User: The target is a phage gp6-like head-tail connector protein from Eubacteriales: MLTADYKFYTETYHGKMEQAEFDRMAVLSSAYLDELTMGRTSGTLTADVEERAKLAFCAVADAYLLNEQGGGIASETNDGVSVTYVAGISNSKTEGRRLYEAAALFLGPTGLLYRGVR

The starting design is a 72-residue minibinder: QRERLRRELERRIAGADEDKRFFVLVHFDRVADYYEYLVEKRGGGEEVTQEELDEFATMGRYLMRAYRRALQ

Modelled complex:
Amino acid sequence: MLTADYKFYTETYHGKMEQAEFDRMAVLSSAYLDELTMGRTSGTLTADVEERAKLAFCAVADAYLLNEQGGGIASETNDGVSVTYVAGISNSKTEGRRLYEAAALFLGPTGLLYRGVR
Amino acid sequence: QRERLRRELERRIAGADEDKRFFVLVHFDRVADYYEYLVEKRGGGEEVTQEELDEFATMGRYLMRAYRRALQ
């Protein structure tokens, strides 16, 4: 089962979670990536693919924390305009979309998402 | 036929929340892509390997698990 330790999270990924938060999110991130990659993160990976999978692990962990905190929107909405501004310029993503996109950012070129025969 | 199966799947999971429906369709699209690859390979005269059949079965298991969760 693929994981990244806290040192990797802070020093390589440059994540901002404190240790306790990271430890809680790490369990969820590991399970998500196993499901998304159909178990491939538990197999033998080349060094480059493994590093990208660890980066994806960290990004998914961040996305889980963001989801827990209400999608990163700190203020209450004012007729929906504030939500659009805080959540980003173009859309309000669901919790599951944030997880998928976080993973895909790093795993897209690896083949672990198995997006066809390419 | 792929589009017909996708529409039928969408109907069957319509009662699930959006995130579960999305995740099921991610798995469906991968299964369908691999199926089309296998069909095309056989149409070209090549035999499907046991490794390919095992991979397809694995993909099917993950799809079915996502599907069952969406129905619960």
């Amino acid at each position: 089962m693929l994981t990244a330790d806290y040192k990797f999270y802070t020093e390589t990924y440059h994540g901002k979670m404190e240790q306790a938060e990271f430890d809680r999110m790490a369990v969820l991130s590991s399970a998500y990536l196993d499901e998304l990659t159909m178990g491939r993160t538990s197999g033998t990976l080349t060094a480059d693919v493994e590093e990208r999978a660890k980066l994806a692990f960290c990004a998914v962990a961040d996305a889980y924390l963001l989801n827990e905190q209400g999608g990163g929107i700190a203020s209450e909405t004012n007729d929906g305009v504030s939500v659009t501004y805080v959540a980003g310029i173009s859309n309000s993503k669901t919790e599951g979309r944030r997880l998928y996109e976080a993973a895909a950012l790093f795993l897209g070129p690896t083949g672990l998402l198995y997006r066809g025969v390419r | 036929q792929r589009e017909r199966l996708r529409r039928e799947l969408e109907r069957r999971i319509a009662g699930a929340d959006e995130d579960k429906r999305f995740f099921v369709l991610v798995h469906f699209d991968r299964v369908a892509d691999y199926y089309e690859y296998l069909v095309e390979k056989r149409g070209g005269g090549e035999e499907v390997t046991q490794e390919e059949l095992d991979e397809f079965a694995t993909m099917g298991r993950y799809l079915m698990r996502a599907y069952r969760r969406a129905l619960q």

Where do they meet?

Expert: The target site combines helical residues, including Tyr32, Glu35, Leu36, Arg40, Gly96, Arg97 and Tyr100, with loop residues such as Met38 and the stretch from Leu112 to Val117. Binder helix 2 lies across this surface, while helix 3 covers target Met38 and forms salt bridges with target Glu35 and Arg40. Every effect described comes from a computed assessment of a predicted complex, so neither structures nor outcomes are measured.

User: What does Glu55Arg do in binder helix 3?

Expert: Glu55 forms the salt bridge with target Arg40. The variant underperforms the starting design in silico, so the start remains the incumbent, meaning the best design so far. No reliable placement emerges, plausibly because two positive side chains now face each other.

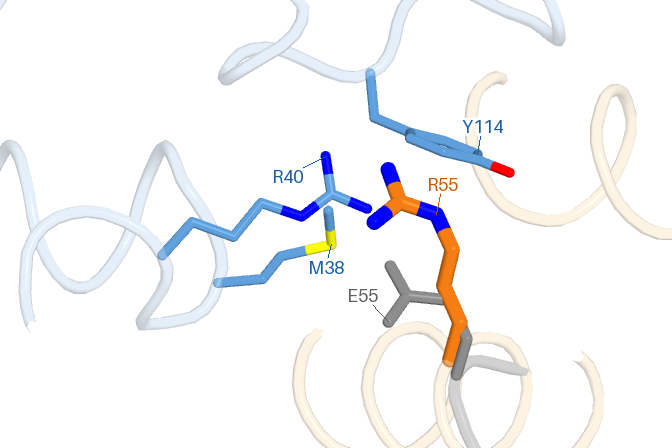
Glu55Arg overlaid on the earlier pose near target Met38, Arg40 and Tyr114, with the old side chain gray, the new one orange and target residues blue. Only one of the repeated predictions is pictured each time, with dashes for its possible hydrogen bonds; a bond that most other predictions lack is treated as absent in the text.

User: What about Arg65Met + Arg69Asp?

Expert: Both helix 3 arginines pair with target Glu35. This variant also underperforms, and its position on the target is uncertain. Removing the positive partners of that glutamate probably hurts, although the two substitutions cannot be judged separately.

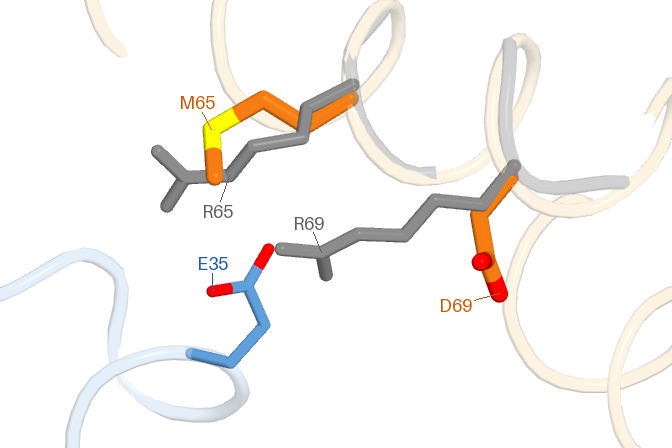
Arg65Met + Arg69Asp overlaid on the earlier pose beside target Glu35.

User: And Asp33Asn, in helix 2?

Expert: Asp33 rests against target Gly116. The variant outperforms the incumbent in silico and replaces it. Asn33 only grazes target Arg115, but farther along the helix, binder Glu18 gains hydrogen bonds to target Thr94 and the backbone of Glu95 and Gly96, while binder Asp19 loses its bond to that glycine. The benefit may come from this rearrangement, since the local contacts do not explain it.

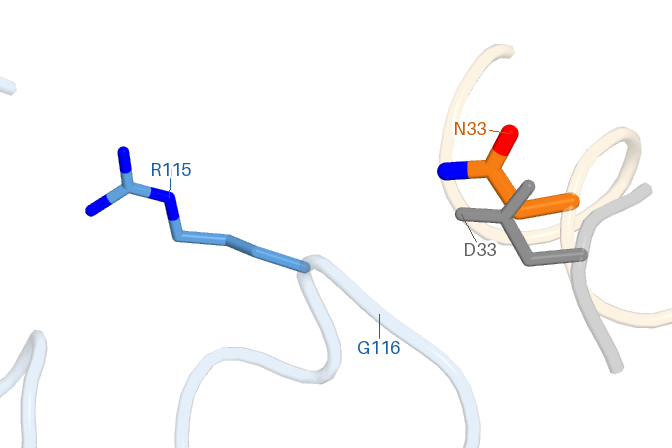
Asp33Asn beside target Arg115 and Gly116.

User: How does His27Gln fare?

Expert: His27, in helix 2, just brushes target Glu35. The variant underperforms by a wide margin and has no dependable predicted pose. So faint an original contact does not account for a loss this large.

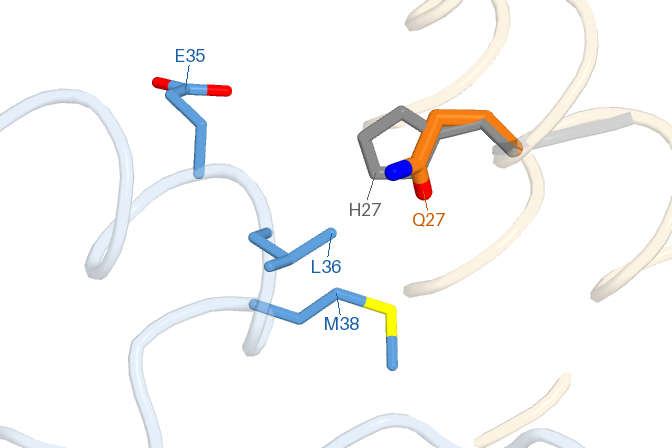
His27Gln overlaid on the earlier pose near target Glu35, Leu36 and Met38.

User: What happens with Phe22Thr?

Expert: Phe22 extends from helix 2 against target Gly96, Arg97 and Tyr100. With threonine there, the design underperforms badly and cannot be placed with confidence. A small, polar side chain probably cannot cover the surface that the aromatic ring does.

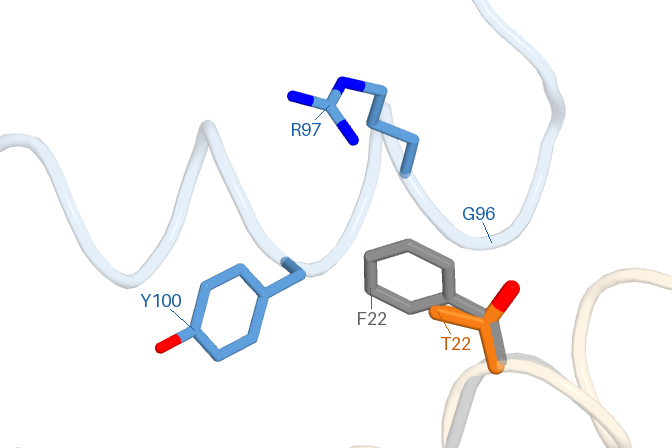
Phe22Thr overlaid on the earlier pose near target Gly96, Arg97 and Tyr100.

User: And Glu18Leu?

Expert: Glu18, in helix 2, lies against target Thr94 and hydrogen bonds to it and to the backbone of Glu95 and Gly96. The variant falls far below the incumbent in silico. Its pose is unresolved, but leucine's side chain cannot accept hydrogen bonds, so a polar anchor is likely lost.

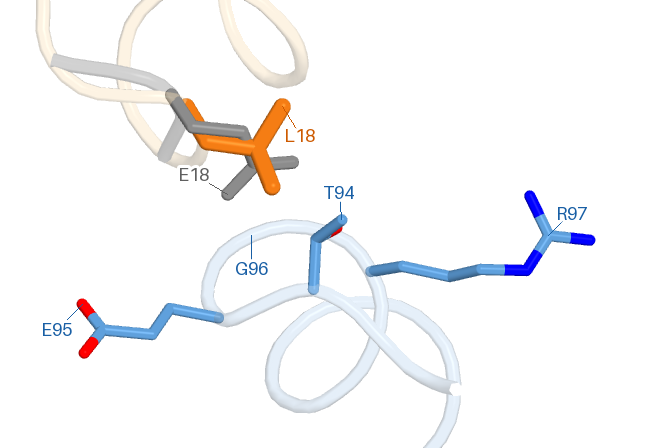
Glu18Leu overlaid on the earlier pose near target Thr94, Glu95, Gly96 and Arg97.

User: What does Arg69Glu do?

Expert: Arg69 reaches from helix 3 to form a salt bridge with target Glu35. The charge reversal underperforms. Glu69 keeps no consistent contact with the target, as might be expected when an attractive pair becomes two negative charges.

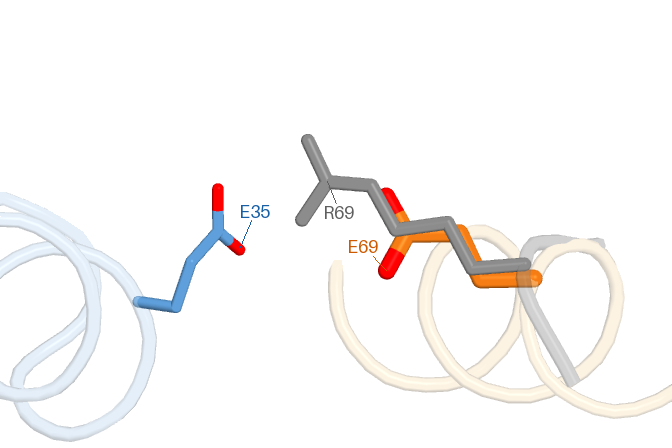
Arg69Glu beside target Glu35.

User: How about His27Gln + Asn33Ser?

Expert: In the incumbent, these helix 2 residues lightly touch target Glu35 and Arg115, respectively. The pair outperforms it in silico, and both substitutions carry forward. Gln27 hydrogen bonds to the backbone of target Glu35 and leans on Met38, while Ser33 has no stable contact. Binder Asp19 now bonds to target Thr94 and the Gly96 backbone, as binder Glu18 releases target Thr94 and Glu95.

Because His27Gln does so poorly alongside Asn33, its effect appears to depend on position 33. Serine may let the helix settle differently.

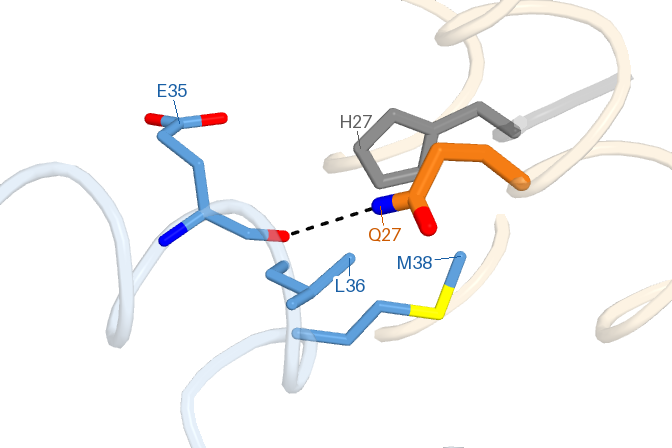
His27Gln near target Glu35, Leu36 and Met38.

User: What comes of Asp19Thr + Val26Trp?

Expert: On helix 2, Asp19 holds target Thr94 and Gly96, and Val26 sits against target Tyr100. The variant underperforms heavily, with no trustworthy pose. Threonine may break the hydrogen bonds, tryptophan may crowd the tyrosine, or both may contribute.

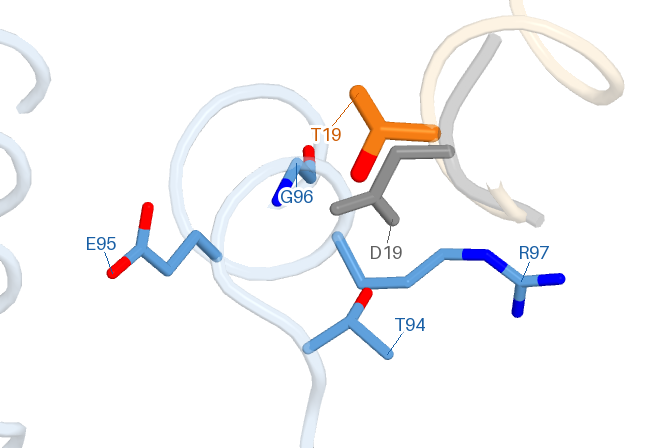
Asp19Thr overlaid on the earlier pose near target Thr94, Glu95, Gly96 and Arg97.

User: And Phe23Lys?

Expert: Phe23, also in helix 2, nestles against target Tyr32, Glu35 and Leu36. Lysine greatly underperforms it in silico, leaving the binder's placement uncertain. Although lysine could in principle pair with the glutamate, this patch seems to need a broad nonpolar face.

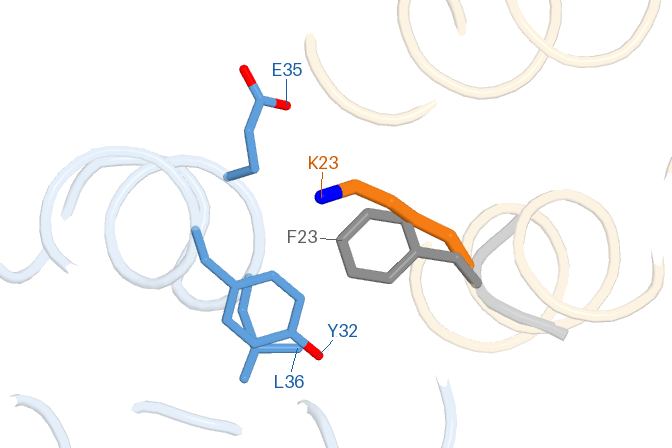
Phe23Lys overlaid on the earlier pose near target Tyr32, Glu35 and Leu36.

User: What about Arg69Tyr?

Expert: Arg69 still pairs with target Glu35. The variant underperforms severely, and no convincing pose appears. Every replacement tried here removes the positive charge, suggesting that the salt bridge matters. That alone does not explain why tyrosine costs more than glutamate, though they are tried in different incumbents.

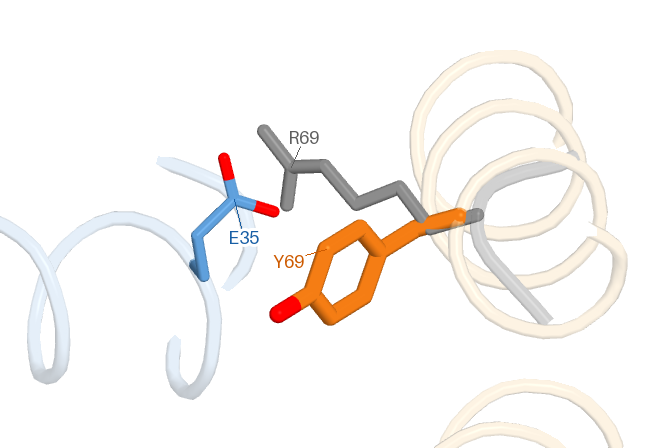
Arg69Tyr overlaid on the earlier pose beside target Glu35.

User: How does Gln27Leu compare?

Expert: Gln27 bonds to the backbone of target Glu35 and contacts Met38. Leucine outperforms it in silico, giving a new incumbent. Leu27 gives up the hydrogen bond but stays against target Met38. A nonpolar side chain probably suits the methionine better and avoids the cost of stripping water from an amide.

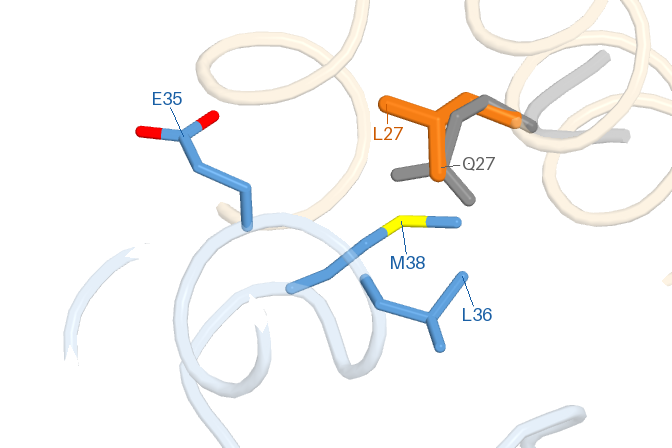
Gln27Leu near target Glu35, Leu36 and Met38.

User: What does Arg30Gln do?

Expert: Arg30, midway along helix 2, hydrogen bonds to the backbone of target Leu36 and Leu113 and lies against Met38, Leu113 and Tyr114. The variant outperforms the incumbent and takes its place.

Gln30 keeps the bond to target Leu36 and the packing with Met38 and Leu113. It loses the bond to target Leu113 but adds one to Arg40. Binder Leu27 also gains contact with target Leu36, and binder Tyr34 with target Tyr114. A shorter, neutral side chain plausibly fits better beside the target's arginine and lets its neighbours approach.

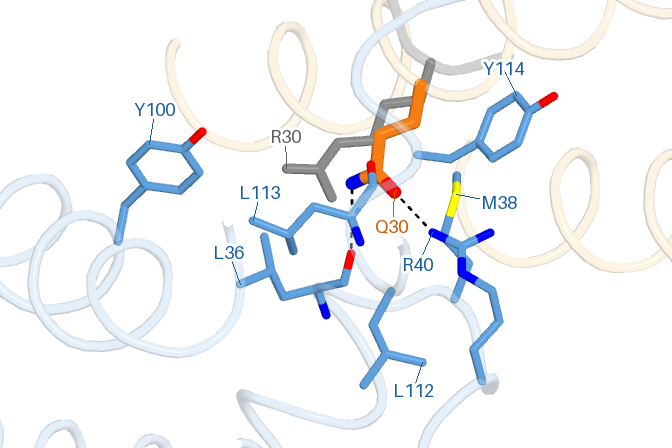
Arg30Gln among target Leu36, Met38, Arg40, Leu113 and Tyr114.

User: And Tyr34Phe?

Expert: Binder Tyr34, in helix 2, rests on target Tyr114. The variant is about level in silico, so tyrosine stays. Phe34 makes the same contact, suggesting that the hydroxyl adds little.

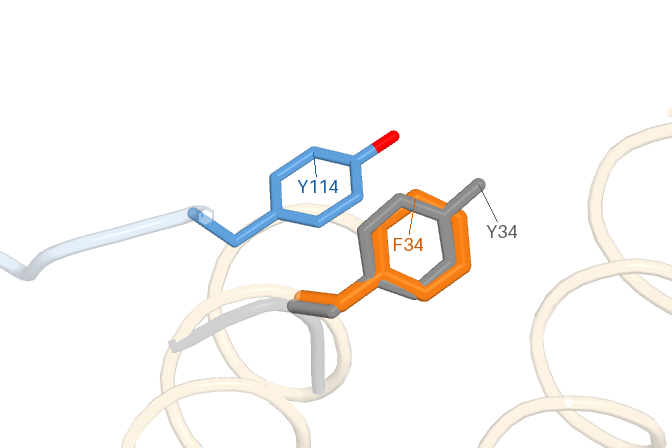
Tyr34Phe beside target Tyr114.

User: What happens with Asp19His?

Expert: Asp19 hydrogen bonds to target Thr94 and the Gly96 backbone, and fits closely against that glycine. This substitution underperforms. His19 merely skims target Gly96, and although binder Phe22 gains contact there, binder Arg65 loses its salt bridge to target Glu35. The small carboxylate seems better suited to these hydrogen bond donors than a bulkier ring.

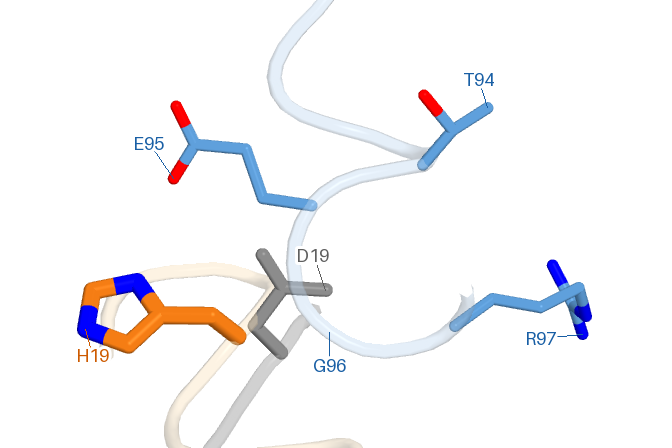
Asp19His near target Thr94, Glu95, Gly96 and Arg97.

User: How about Ser33Asp?

Expert: In the current incumbent, Ser33 touches target Tyr114 and Arg115. Restoring aspartate makes no clear difference in silico, and serine is retained. Asp33 contacts only the tyrosine. The earlier gain from replacing aspartate therefore probably reflects the surrounding sequence more than any general dislike of negative charge here.

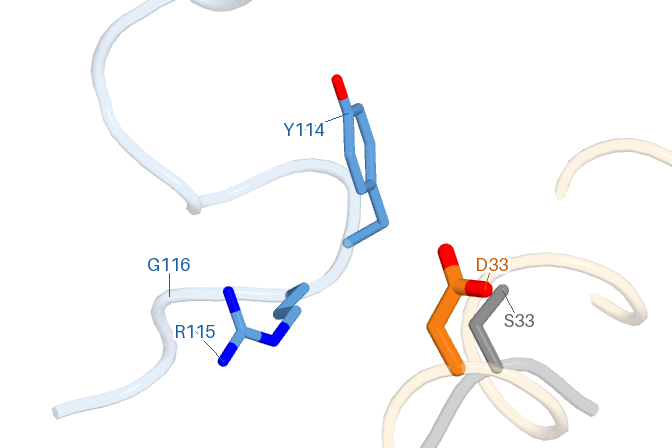
Ser33Asp near target Tyr114, Arg115 and Gly116.

User: What does Glu40Gln do?

Expert: Binder Glu40, in helix 2, has a glancing contact with target Val117. The variant roughly ties with the incumbent and is not adopted. Gln40 makes no persistent contact, so this position is probably too peripheral for its charge to matter much.

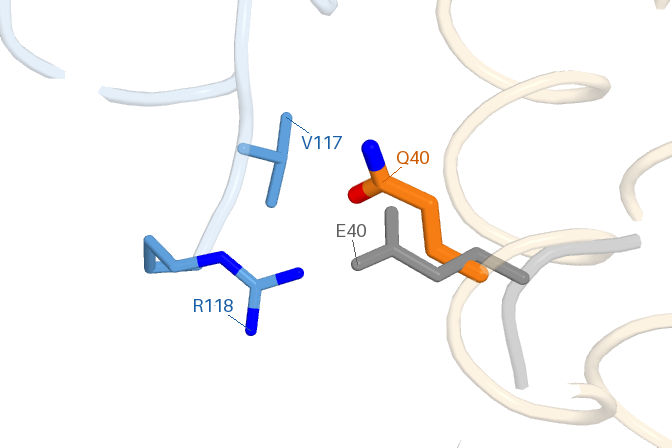
Glu40Gln near target Val117 and Arg118.

User: And Met59Gln?

Expert: Met59, in helix 3, lies against target Met38. Performance in silico is essentially unchanged, and the incumbent stands. Gln59 preserves the contact, perhaps because its similar length covers the same surface.

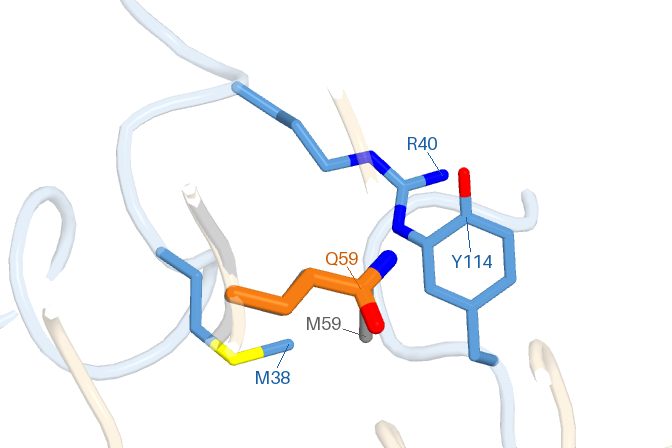
Met59Gln near target Met38, Arg40 and Tyr114.

User: Which design is best overall?

Expert: The incumbent carrying His27Leu + Arg30Gln + Asp33Ser relative to the start. It far outperforms the starting design in silico, and its interface is predicted with confidence.

Its sequence is: QRERLRRELERRIAGADEDKRFFVLVLFDQVASYYEYLVEKRGGGEEVTQEELDEFATMGRYLMRAYRRALQ

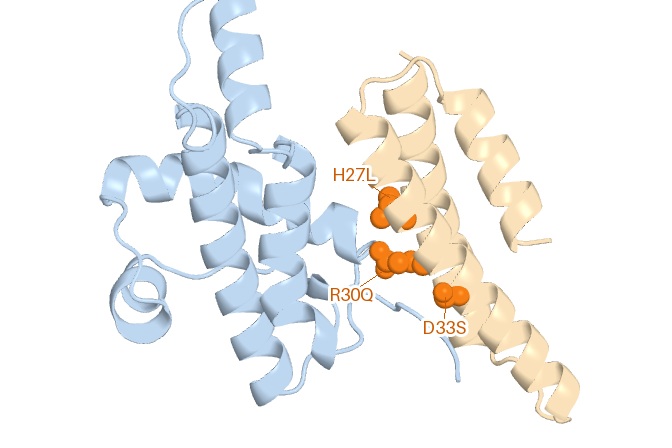
The whole final complex, with the target pale blue, the binder pale orange and the side chains that differ from the start as orange spheres.

User: What does this target want from a binder?

Expert: The predictions favor a nonpolar face on helix 2. Binder Phe22 covers target Arg97 and Tyr100, binder Phe23 covers target Tyr32, Glu35 and Leu36, and binder Leu27 meets target Leu36 and Met38. Beside them, a neutral amide at binder position 30 bonds to target Arg40 and the Leu36 backbone. Binder Val26, Tyr37 and Tyr62 add packing, though none is varied alone.

Around that core, they favor matched polar groups. Binder positions 18 and 19 do best as acids: in the final complex, Glu18 pairs with target Arg97, and Asp19 bonds to target Thr94 and the Gly96 backbone. On helix 3, Glu55 complements target Arg40, while Arg65 and Arg69 complement target Glu35.

The predictions disfavor small or charged replacements for the phenylalanines, loss of the acidic anchors, and removal or reversal of the helix 3 salt bridges. Binder positions 34, 40 and 59 tolerate the similarly sized replacements tried. Positions 27 and 33 are best judged together, since the same substitution can fare very differently as the rest of the helix changes.